Interviewer: This site sets greasy patches among charges of both signs, on helices and a nearby loop. What does that ask of a binder? The target is a bacterial ClbS/DfsB family four-helix bundle protein, and the binder is a nanobody.
Target sequence: MTPKNKDELISEIKKHFTTLRKDLEIFPAQLANRKQLEGQIKDTKASVNNLISYLIGRGDLVLKWERNFETPEELQLPEIGFKWNELGNLAQKFYKDYDHLDFSTLKALLRENNISIIKMLENHTNKELYEKARYTKRTFGRLVQLNTSSPYKNIRSRIRKYLKNTDTKK
Starting nanobody: QVQLQESGGGLVQAGGSLRLSCAASGTIEDFASLGWYRQAPGKEREFVATIIRSGITAYADSVKGRFTISRDNAKNTVYLQMNSLKPEDTAVYYCAVKEYYLSGSFYWGQGTQVTVSS

A model of the two together, with the target as the first chain:
């Protein structure tokens, strides 16, 4: 469902993070760094570790944008050096930022990233999140949802499909 | 702004030990990760070790079993215990921290030289 207020947003983020975390806990660690899933750039491959890094990076963007909540004109969106039509390149940056971390460490960092996002949202009013556009033509609440619960759900679906396709290699 | 100051580098014979320290001006519990990187002459900077806020650690394969990262939150300090040192460990060692609130941003210290002689 698409959240329409602060309480629904927090609930949606928690719900989809919980289901993702459960799937990651049972995911075979020896498969986590194999580049066998579709990447963000055509004809590239990504690993589950890359996808976790991507989720951390998107959450980092949300936290960075929030630091400039009162000075939104000082931000370059989506990130310094990247335009909205360069999101595949931004994903590659996130993969690189975290490519030295193993599966266990990435899972822990993603959980800490999620906790930080929830804490940030709890410190904002519903008005600040949903009653006017901020940074873009979207509300900040919508931007958070697009960079947290939506990608959590999408990545979970891709991980489940990957395991199904690798089938009997237990 | 966070400031990082490394210490504990020096000259040591192969097989010896050194302990690096990195003092931070902020509260280290507020960072997503704390880490050590190194750069040998003519080479790219490479990852050595990290400790994340939850206390979980990770190491480069080349140092596993020989190096140990730790932290002392009361002193706002991160340590790298380096045992069984090899000439290949010769490099400038950098402390780095990453905040949750800044995507893609690392804060770096100035570095400390470690030289391992045979």
């Amino acid at each position: 469902m698409t959240p329409k207020n602060k309480d629904e947003l927090i609930s949606e983020i928690k719900k989809h993070f919980t289901t993702l975390r459960k799937d990651l806990e049972i995911f075979p660690a020896q498969l986590a760094n194999r580049k066998q899933l579709e990447g963000q750039i055509k004809d590239t491959k990504a690993s589950v570790n890359n996808l976790i890094s991507y989720l951390i990076g998107r959450g980092d963007l949300v936290l960075k944008w929030e630091r400039n909540f009162e000075t939104p004109e000082e931000l370059q969106l989506p990130e310094i050096g990247f335009k909205w039509n360069e999101l595949g390149n931004l994903a590659q940056k996130f993969y690189k930022d975290y490519d030295h971390l193993d599966f266990s460490t990435l899972k822990a960092l993603l959980r800490e990233n999620n906790i930080s996002i929830i804490k940030m949202l709890e410190n904002h009013t519903n008005k600040e999140l949903y009653e006017k556009a901020r940074y873009t033509k979207r509300t900040f609440g919508r931007l958070v949802q697009l960079n947290t619960s939506s990608p959590y759900k999408n990545i979970r679906s891709r991980i489940r499909k990957y395991l199904k396709n690798t089938d009997t290699k237990k | 702004q966070v400031q990082l100051q490394e210490s504990g580098g020096g000259l040591v014979q192969a097989g010896g030990s050194l302990r690096l320290s990195c003092a931070a001006s902020g509260t280290i519990e507020d960072f997503a990760s704390l880490g050590w990187y190194r750069q040998a002459p003519g080479k790219e900077r490479e990852f050595v070790a990290t400790i994340i806020r939850s206390g979980i650690t990770a190491y480069a394969d080349s140092v596993k079993g020989r190096f140990t990262i730790s932290r002392d939150n009361a002193k706002n300090t991160v340590y790298l215990q380096m045992n069984s040192l090899k000439p290949e460990d010769t490099a400038v060692y950098y402390c780095a921290v990453k905040e949750y609130y800044l995507s893609g941003s690392f804060y770096w210290g100035q570095g400390t030289q470690v030289t391992v002689s045979s």

Designer: It asks for nonpolar surface to cover the greasy parts, and for polar or charged groups that answer the exposed charges without stranding any. On the target, I56, L61, A108 and L109 offer nonpolar surface, F94 and Y98 are aromatic, D60, D97 and E112 are acidic, and K64, R67 and K93 are basic. Numbering simply runs along each chain, with no antibody scheme. The structures and the binding outcomes alike are computed, the outcomes from how favorable each predicted interface looks; nothing here is measured.

Interviewer: Where does the starting nanobody make contact?

Designer: In the model, CDR2 places I52 against target T105, A108 and L109, while R53 forms a salt bridge with target E112. In CDR3, K98 lies against target Y98, Y100 and Y101 both meet target L63, and S103 sits by target D60 and L61. This is the first reference.

Interviewer: Start with a double variant, T50I in CDR2 with Y101G in CDR3. Does it reduce the binder's affinity for the target?

Designer: No, predicted affinity seems steady, so the reference stays. I50 keeps T50's contact with target L101. G101 gives up the packing against target L63 and a backbone-to-backbone hydrogen bond with target K64, while the binder's I52 picks up contact with target E112. That gain may offset the loss, but the two mutations aren't separated.

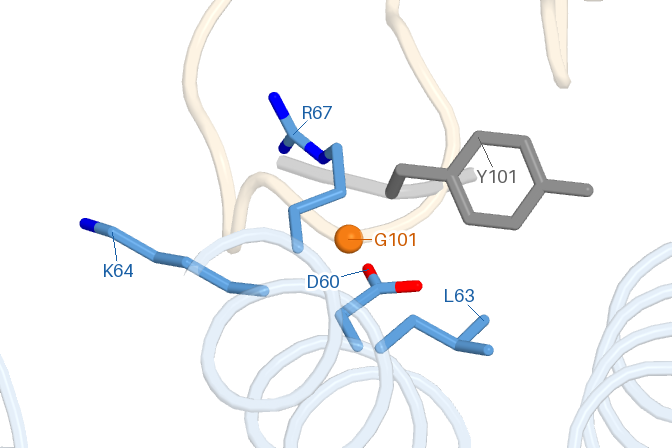
Close-up of Y101G, with the old side chain gray, the new residue orange and target residues D60, L63, K64 and R67 blue. These views use one predicted model apiece and draw its polar contacts as dashes; the description keeps to bonds found in a majority of the models.

Interviewer: Next, K98→L in CDR3. Would you tell me where this variant stands relative to the reference in predicted binding?

Designer: Behind the reference, which is retained. K98 rests against target Y98 in the starting model, and L98 has no reliably predicted position. Leucine is nonpolar and gives up lysine's positive charge, which may matter on a surface with acidic residues nearby.

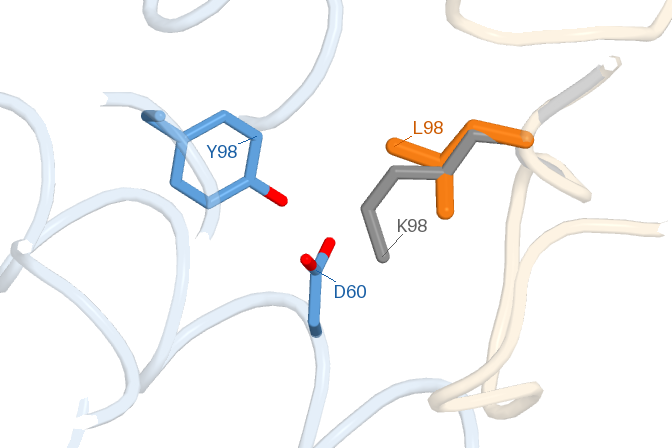
Close-up of K98L laid onto the earlier design's pose, with target residues D60 and Y98.

Interviewer: Now A32→Y in CDR1 together with Y101→Q in CDR3. Is predicted binding lower or higher?

Designer: Lower, and the reference doesn't change. A32 only grazes target L109, whereas Y101 packs against target L63 and shares a backbone hydrogen bond with target K64. Neither new side chain is placed with confidence. Glutamine lacks tyrosine's aromatic ring, a plausible cost beside leucine, but the pair can't show which mutation is responsible.

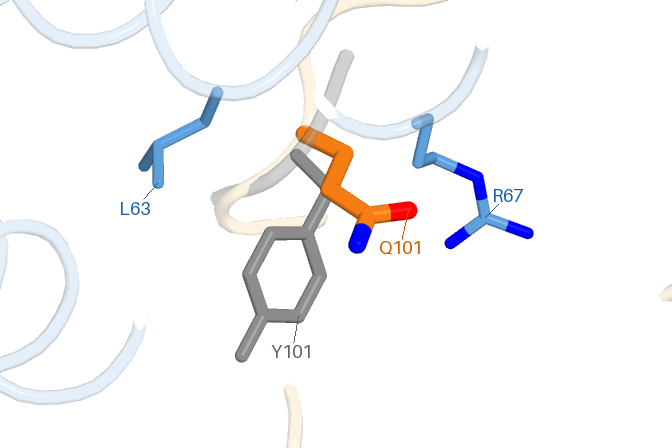
Close-up of Y101Q laid onto the earlier design's pose, with target residues L63 and R67.

Interviewer: Y100→H, also in CDR3. Does it reduce affinity for the target?

Designer: Yes, predicted affinity seems to decrease, so the starting design remains the reference. Y100 packs against target L63 and E112, and its side chain hydrogen-bonds to the backbone of target N113. The model gives H100 no dependable position. Histidine is smaller and more polar than tyrosine, so it probably covers the leucine less well.

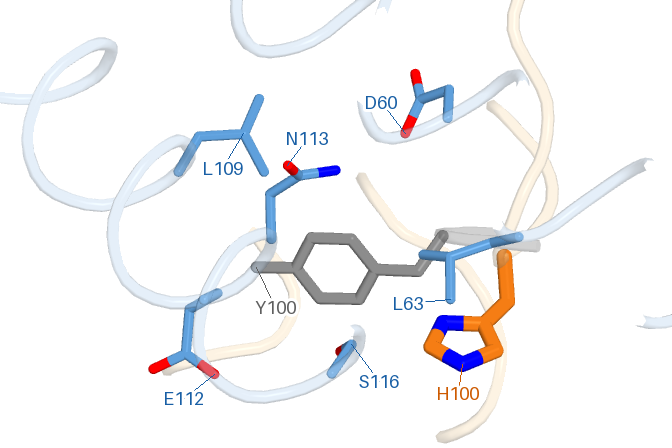
Close-up of Y100H, with target residues D60, L63, L109, E112, N113 and S116.

Interviewer: Over to CDR2, with I52→F. Where does that variant stand against the reference?

Designer: Far ahead of the reference in predicted binding, and it becomes the new reference. I52 touches target T105, A108 and L109; F52 instead rests against target L101 and L109. The whole pose shifts. Binder Y100 gains a hydrogen bond to target R67, and Y101 now packs against target D60 and K64, although S54 loses a backbone hydrogen bond to target E112. Phenylalanine's larger nonpolar surface suits the two leucines, and the shift probably contributes through CDR3.

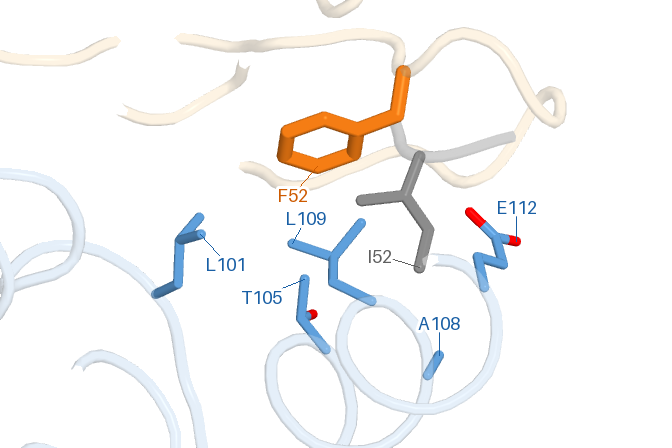
Close-up of I52F, with target residues L101, T105, A108, L109 and E112.

Interviewer: With F52 in place, take Y101→Q by itself. Is predicted binding lower or higher?

Designer: Much lower, so the F52 design stays the reference. There, Y101 packs against target D60, L63, K64 and R67, and its side chain hydrogen-bonds to the backbone of L63. Q101 keeps only the contact with K64. Elsewhere, Y100 loses its hydrogen bond to target R67, and L102 loses both its backbone hydrogen bond to target D60 and its packing on target L109. Losing the aromatic ring likely explains part of this.

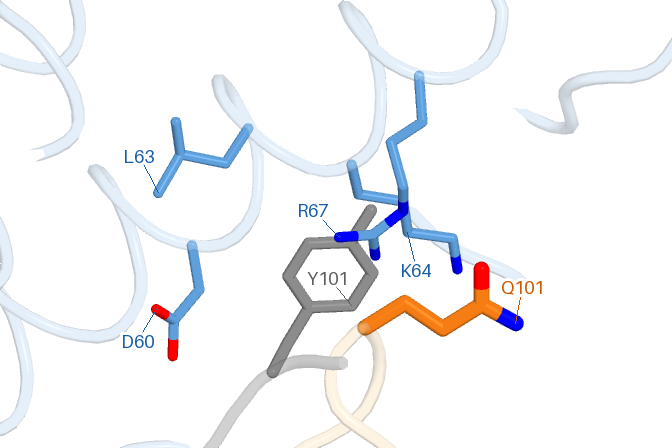
Close-up of Y101Q in the F52 background, with target residues D60, L63, K64 and R67.

Interviewer: I56→V in CDR2 is a small trim. Does it reduce the binder's affinity?

Designer: Yes, predicted affinity seems to fall sharply, and the reference holds. I56 packs against target A108, and V56 has no lasting target contact. Valine is one carbon shorter, which may be enough to open a gap. In CDR3, Y100 also loses its hydrogen bond to target R67, and S103 loses its side-chain hydrogen bond and packing with target D60. The contacts don't say why so small a trim reaches that far.

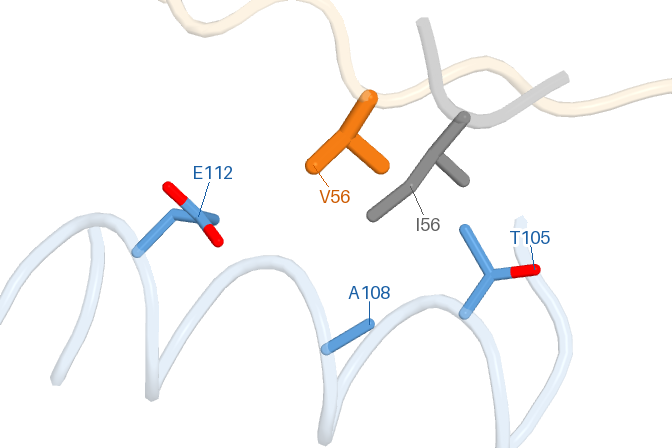
Close-up of I56V, with target residues T105, A108 and E112.

Interviewer: Two neighbors in CDR3 now, Y101→W and L102→R. Where does this variant stand?

Designer: Far behind the reference in predicted binding, so nothing is carried forward. W101 retains only the contact with target R67. L102 had packed against target Y98 and L109 and made a backbone hydrogen bond to target D60; R102 has just a backbone hydrogen bond to target K64. The pose moves, and a new salt bridge between binder D30 and target R67 doesn't rescue the prediction. Charged arginine is a poor stand-in for leucine's nonpolar contacts, though the two mutations remain entangled.

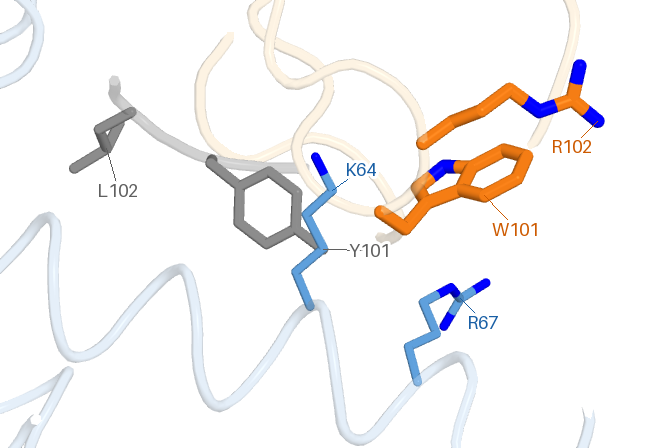
Close-up of Y101W and L102R, with the old binder laid onto the new pose and target residues K64 and R67.

Interviewer: G104→S, near the end of CDR3. Is predicted binding higher or lower?

Designer: Far lower, and the reference is unchanged. G104 has no steady target contact, and S104 has no trustworthy placement, so the contacts don't explain the size of the drop. Serine does add a side chain where glycine has none, and there may be little room for it.

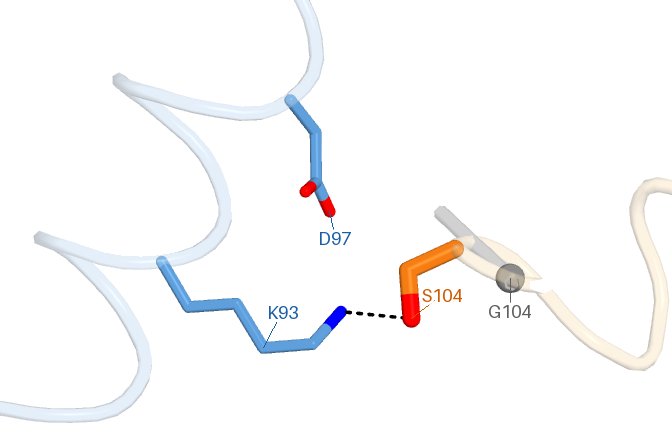
Close-up of G104S, with target residues K93 and D97.

Interviewer: Y100→A with Y101→N, again in CDR3. Does that reduce affinity?

Designer: Yes, predicted affinity seems to drop steeply, leaving the reference in place. Y100 packs against and hydrogen-bonds to target R67, while Y101 covers target D60, L63, K64 and R67. Neither replacement is confidently positioned. Both aromatic rings disappear together, so a large loss is unsurprising, but its division between the two positions is unknown.

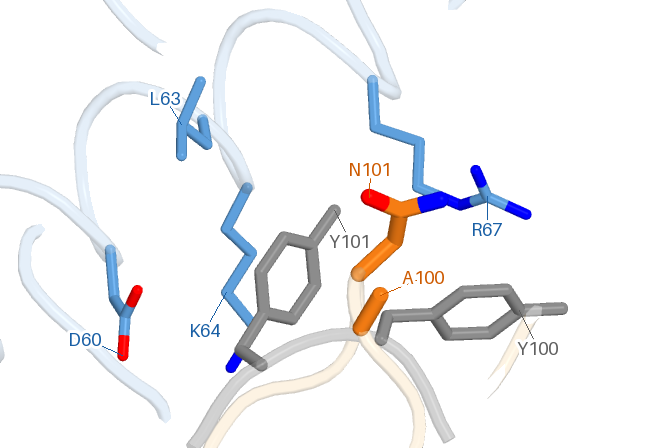
Close-up of Y101N and Y100A laid onto the earlier design's pose, with target residues D60, L63, K64 and R67.

Interviewer: A58→S in CDR2, paired with Y100→V in CDR3. Where does it stand relative to the reference?

Designer: Far behind in predicted binding, so the reference stays. A58 only skims target L101 and T105, and S58 only skims target S104 and A108. V100 loses the packing and hydrogen bond to target R67, and valine's side chain can't form hydrogen bonds, a likely cost. The pose shifts: K98 gains a salt bridge with target D60, but F47 leaves target H100 and F52 leaves target L101. The shares of the two mutations can't be told apart.

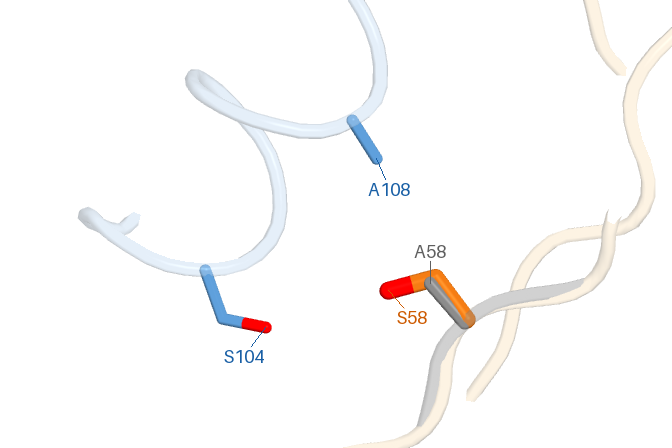
Close-up of A58S, with the old binder laid onto the new pose and target residues S104 and A108.

Interviewer: K98→R and S103→K, both in CDR3. Lower or higher predicted binding?

Designer: Far lower, with no change of reference. K98 lies near target D97 with only light contact. S103 is busier: it hydrogen-bonds to target D60 and packs against D60 and F94, while its backbone hydrogen-bonds to D60, K93 and Y98. Neither new side chain has a reliable position. Lysine at 103 is larger and puts a positive charge near target K93, which may repel it. Arginine at 98 at least preserves the charge, but its own effect isn't isolated.

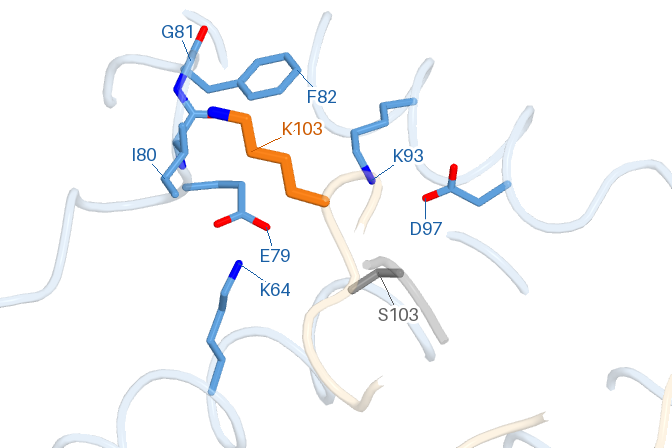
Close-up of S103K laid onto the earlier design's pose, with target residues K64, E79, I80, G81, F82, K93 and D97.

Interviewer: A32→Y returns, this time with L102→F. Does the pair reduce the binder's affinity?

Designer: No, predicted affinity seems to increase, and this variant becomes the reference. L102 touches target Y98 and L109; F102 reaches target S53, I56, G57, D60, F94 and Y98, and keeps the backbone hydrogen bond to D60. Y32 merely brushes target I56, Y98 and L109. K98 gains a salt bridge with target D97 and packing on target Y98, though it also comes near like-charged K93. Y100 loses its hydrogen bond to target R67. An aromatic ring suits this nonpolar, aromatic patch, so F102 probably helps, but the pair leaves the credit unsettled.

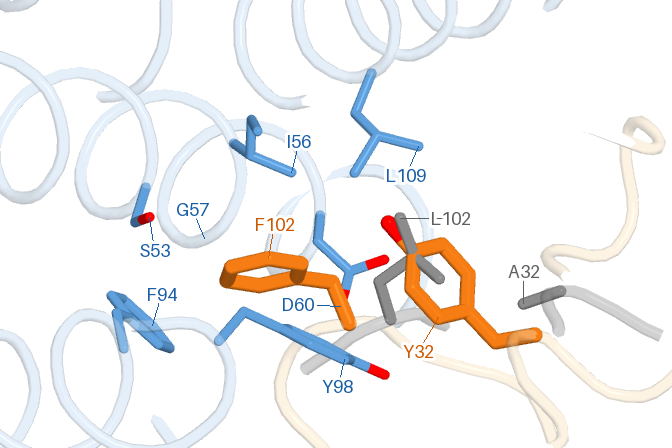
Close-up of L102F and A32Y, with target residues S53, I56, G57, D60, F94, Y98 and L109.

Interviewer: Against that reference, T57→I in CDR2. Where does the variant stand?

Designer: Behind the reference in predicted binding, so T57 stays. Neither T57 nor I57 has a steady target contact. I56 gains packing on target L109, while K98 loses its salt bridge with target D97 and its packing on target Y98. Those losses fit the decline, but the contacts don't show how a change at 57 causes them.

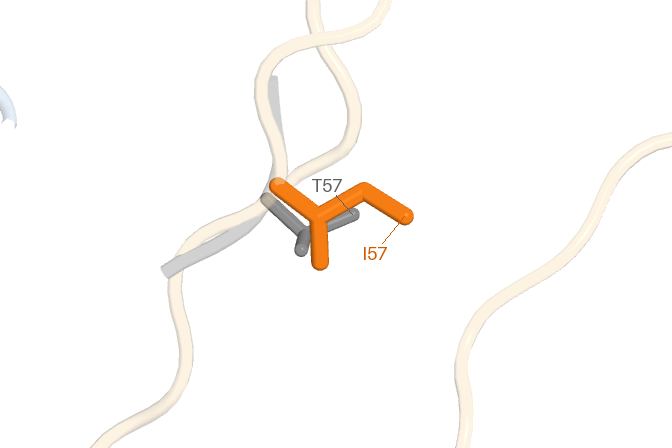
Close-up of T57I, with no target residue close enough to be drawn.

Interviewer: S33→E in CDR1, along with Y101→Q in CDR3. Is predicted binding higher or lower?

Designer: Lower, and the reference remains. S33 has no steady target contact, while E33 hydrogen-bonds to target H100. Q101 contacts target D60 and L63 and makes a backbone hydrogen bond to target Y98, but gives up Y101's packing on target K64 and R67. K98 again loses target D97 and Y98. The new polar contacts apparently don't repay those losses, and the pair doesn't assign blame.

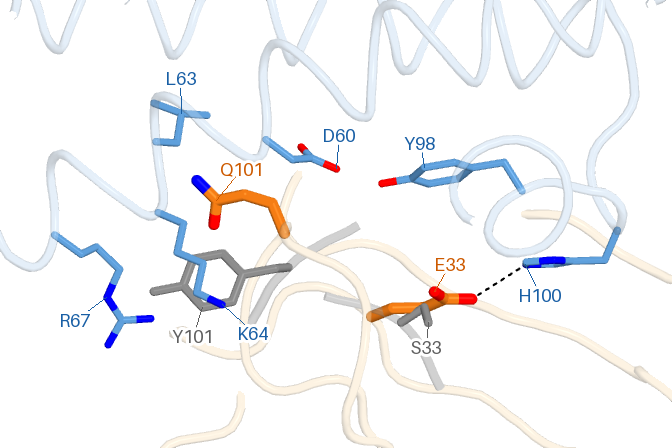
Close-up of Y101Q and S33E, with target residues D60, L63, K64, R67, Y98 and H100.

Interviewer: Y101→Q once more, now with G104→S. Does this reduce affinity for the target?

Designer: Yes, predicted affinity seems to decrease greatly, so neither mutation is kept. Q101 hydrogen-bonds to target D60 and S116 but loses Y101's packing on target D60, K64 and R67. G104's backbone hydrogen bond to target K93 goes too, and S104 only grazes target E79 and K93. The pose shifts, and K98 loses target D97 and Y98. Y100 regains a hydrogen bond to target R67, yet polar gains seem not to replace the lost aromatic packing.

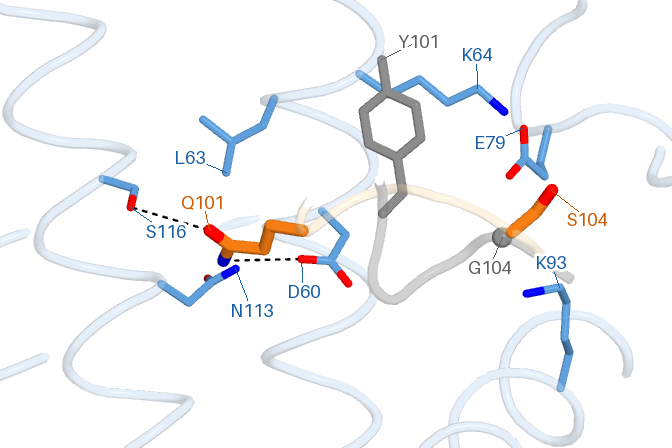
Close-up of Y101Q and G104S, with target residues D60, L63, K64, E79, K93, N113 and S116.

Interviewer: And S33→E alone, with Y101 intact. Where does it stand relative to the reference?

Designer: Behind it in predicted binding, so S33 is retained. E33 makes the same hydrogen bond to target H100, Y32 gains one to target Y98, and Y101 adds packing on target L63. Against that, K98 loses its packing on target Y98, and F102 loses target S53. The lost packing may outweigh the added polar contacts, though the balance isn't obvious from the contacts alone.

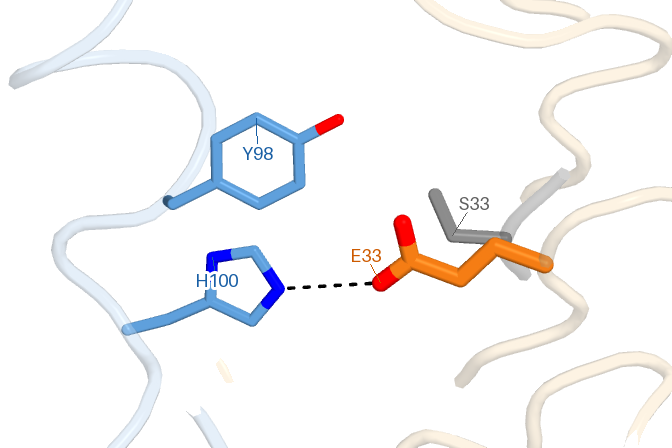
Close-up of S33E, with target residues Y98 and H100.

Interviewer: Which design finishes as the overall best?

Designer: The one carrying I52F, A32Y and L102F, predicted to bind far better than the start. Whether it binds in reality is unknown.
Final nanobody: QVQLQESGGGLVQAGGSLRLSCAASGTIEDFYSLGWYRQAPGKEREFVATIFRSGITAYADSVKGRFTISRDNAKNTVYLQMNSLKPEDTAVYYCAVKEYYFSGSFYWGQGTQVTVSS

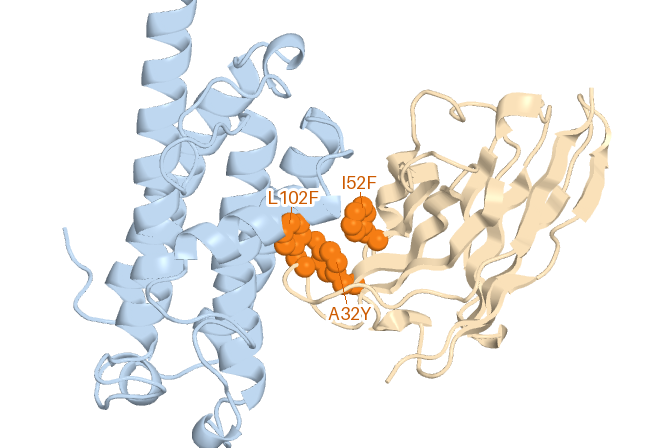
The whole final complex, with the target pale blue, the binder pale orange and the side chains that differ from the start shown as orange spheres.

Interviewer: So what does this target want from a binder?

Designer: The predictions favor a nonpolar CDR2 and an aromatic CDR3, with a few well-placed polar groups. At 52, phenylalanine against target L101 and L109 has the clearest support, since it is tested alone. At 56, isoleucine is favored over even the slightly smaller valine. At 102, a large aromatic side chain looks suited to the patch around target I56, F94 and Y98, with the caveat that it arrives alongside A32Y.

Y101 matters most once F52 is present: glutamine alone is then predicted to be far worse, whereas glycine, paired with T50I, is level in the starting design. Tyrosine is also favored at 100. Histidine alone does worse there, and alanine and valine fall far behind in pairs.

At 98, keep a positive charge within reach of target D97; leucine is predicted to be worse, and arginine is never tested alone. At 103, small, polar serine fits between target D60 and K93, while lysine fails only as part of a pair. Keep glycine at 104, where serine alone is far worse.

Avoid trading aromatic packing for polar side chains, and don't count on a single added hydrogen bond: E33 gains one to target H100 and still falls behind. Be wary, too, of positions without direct contact, because T57I is also predicted to weaken binding.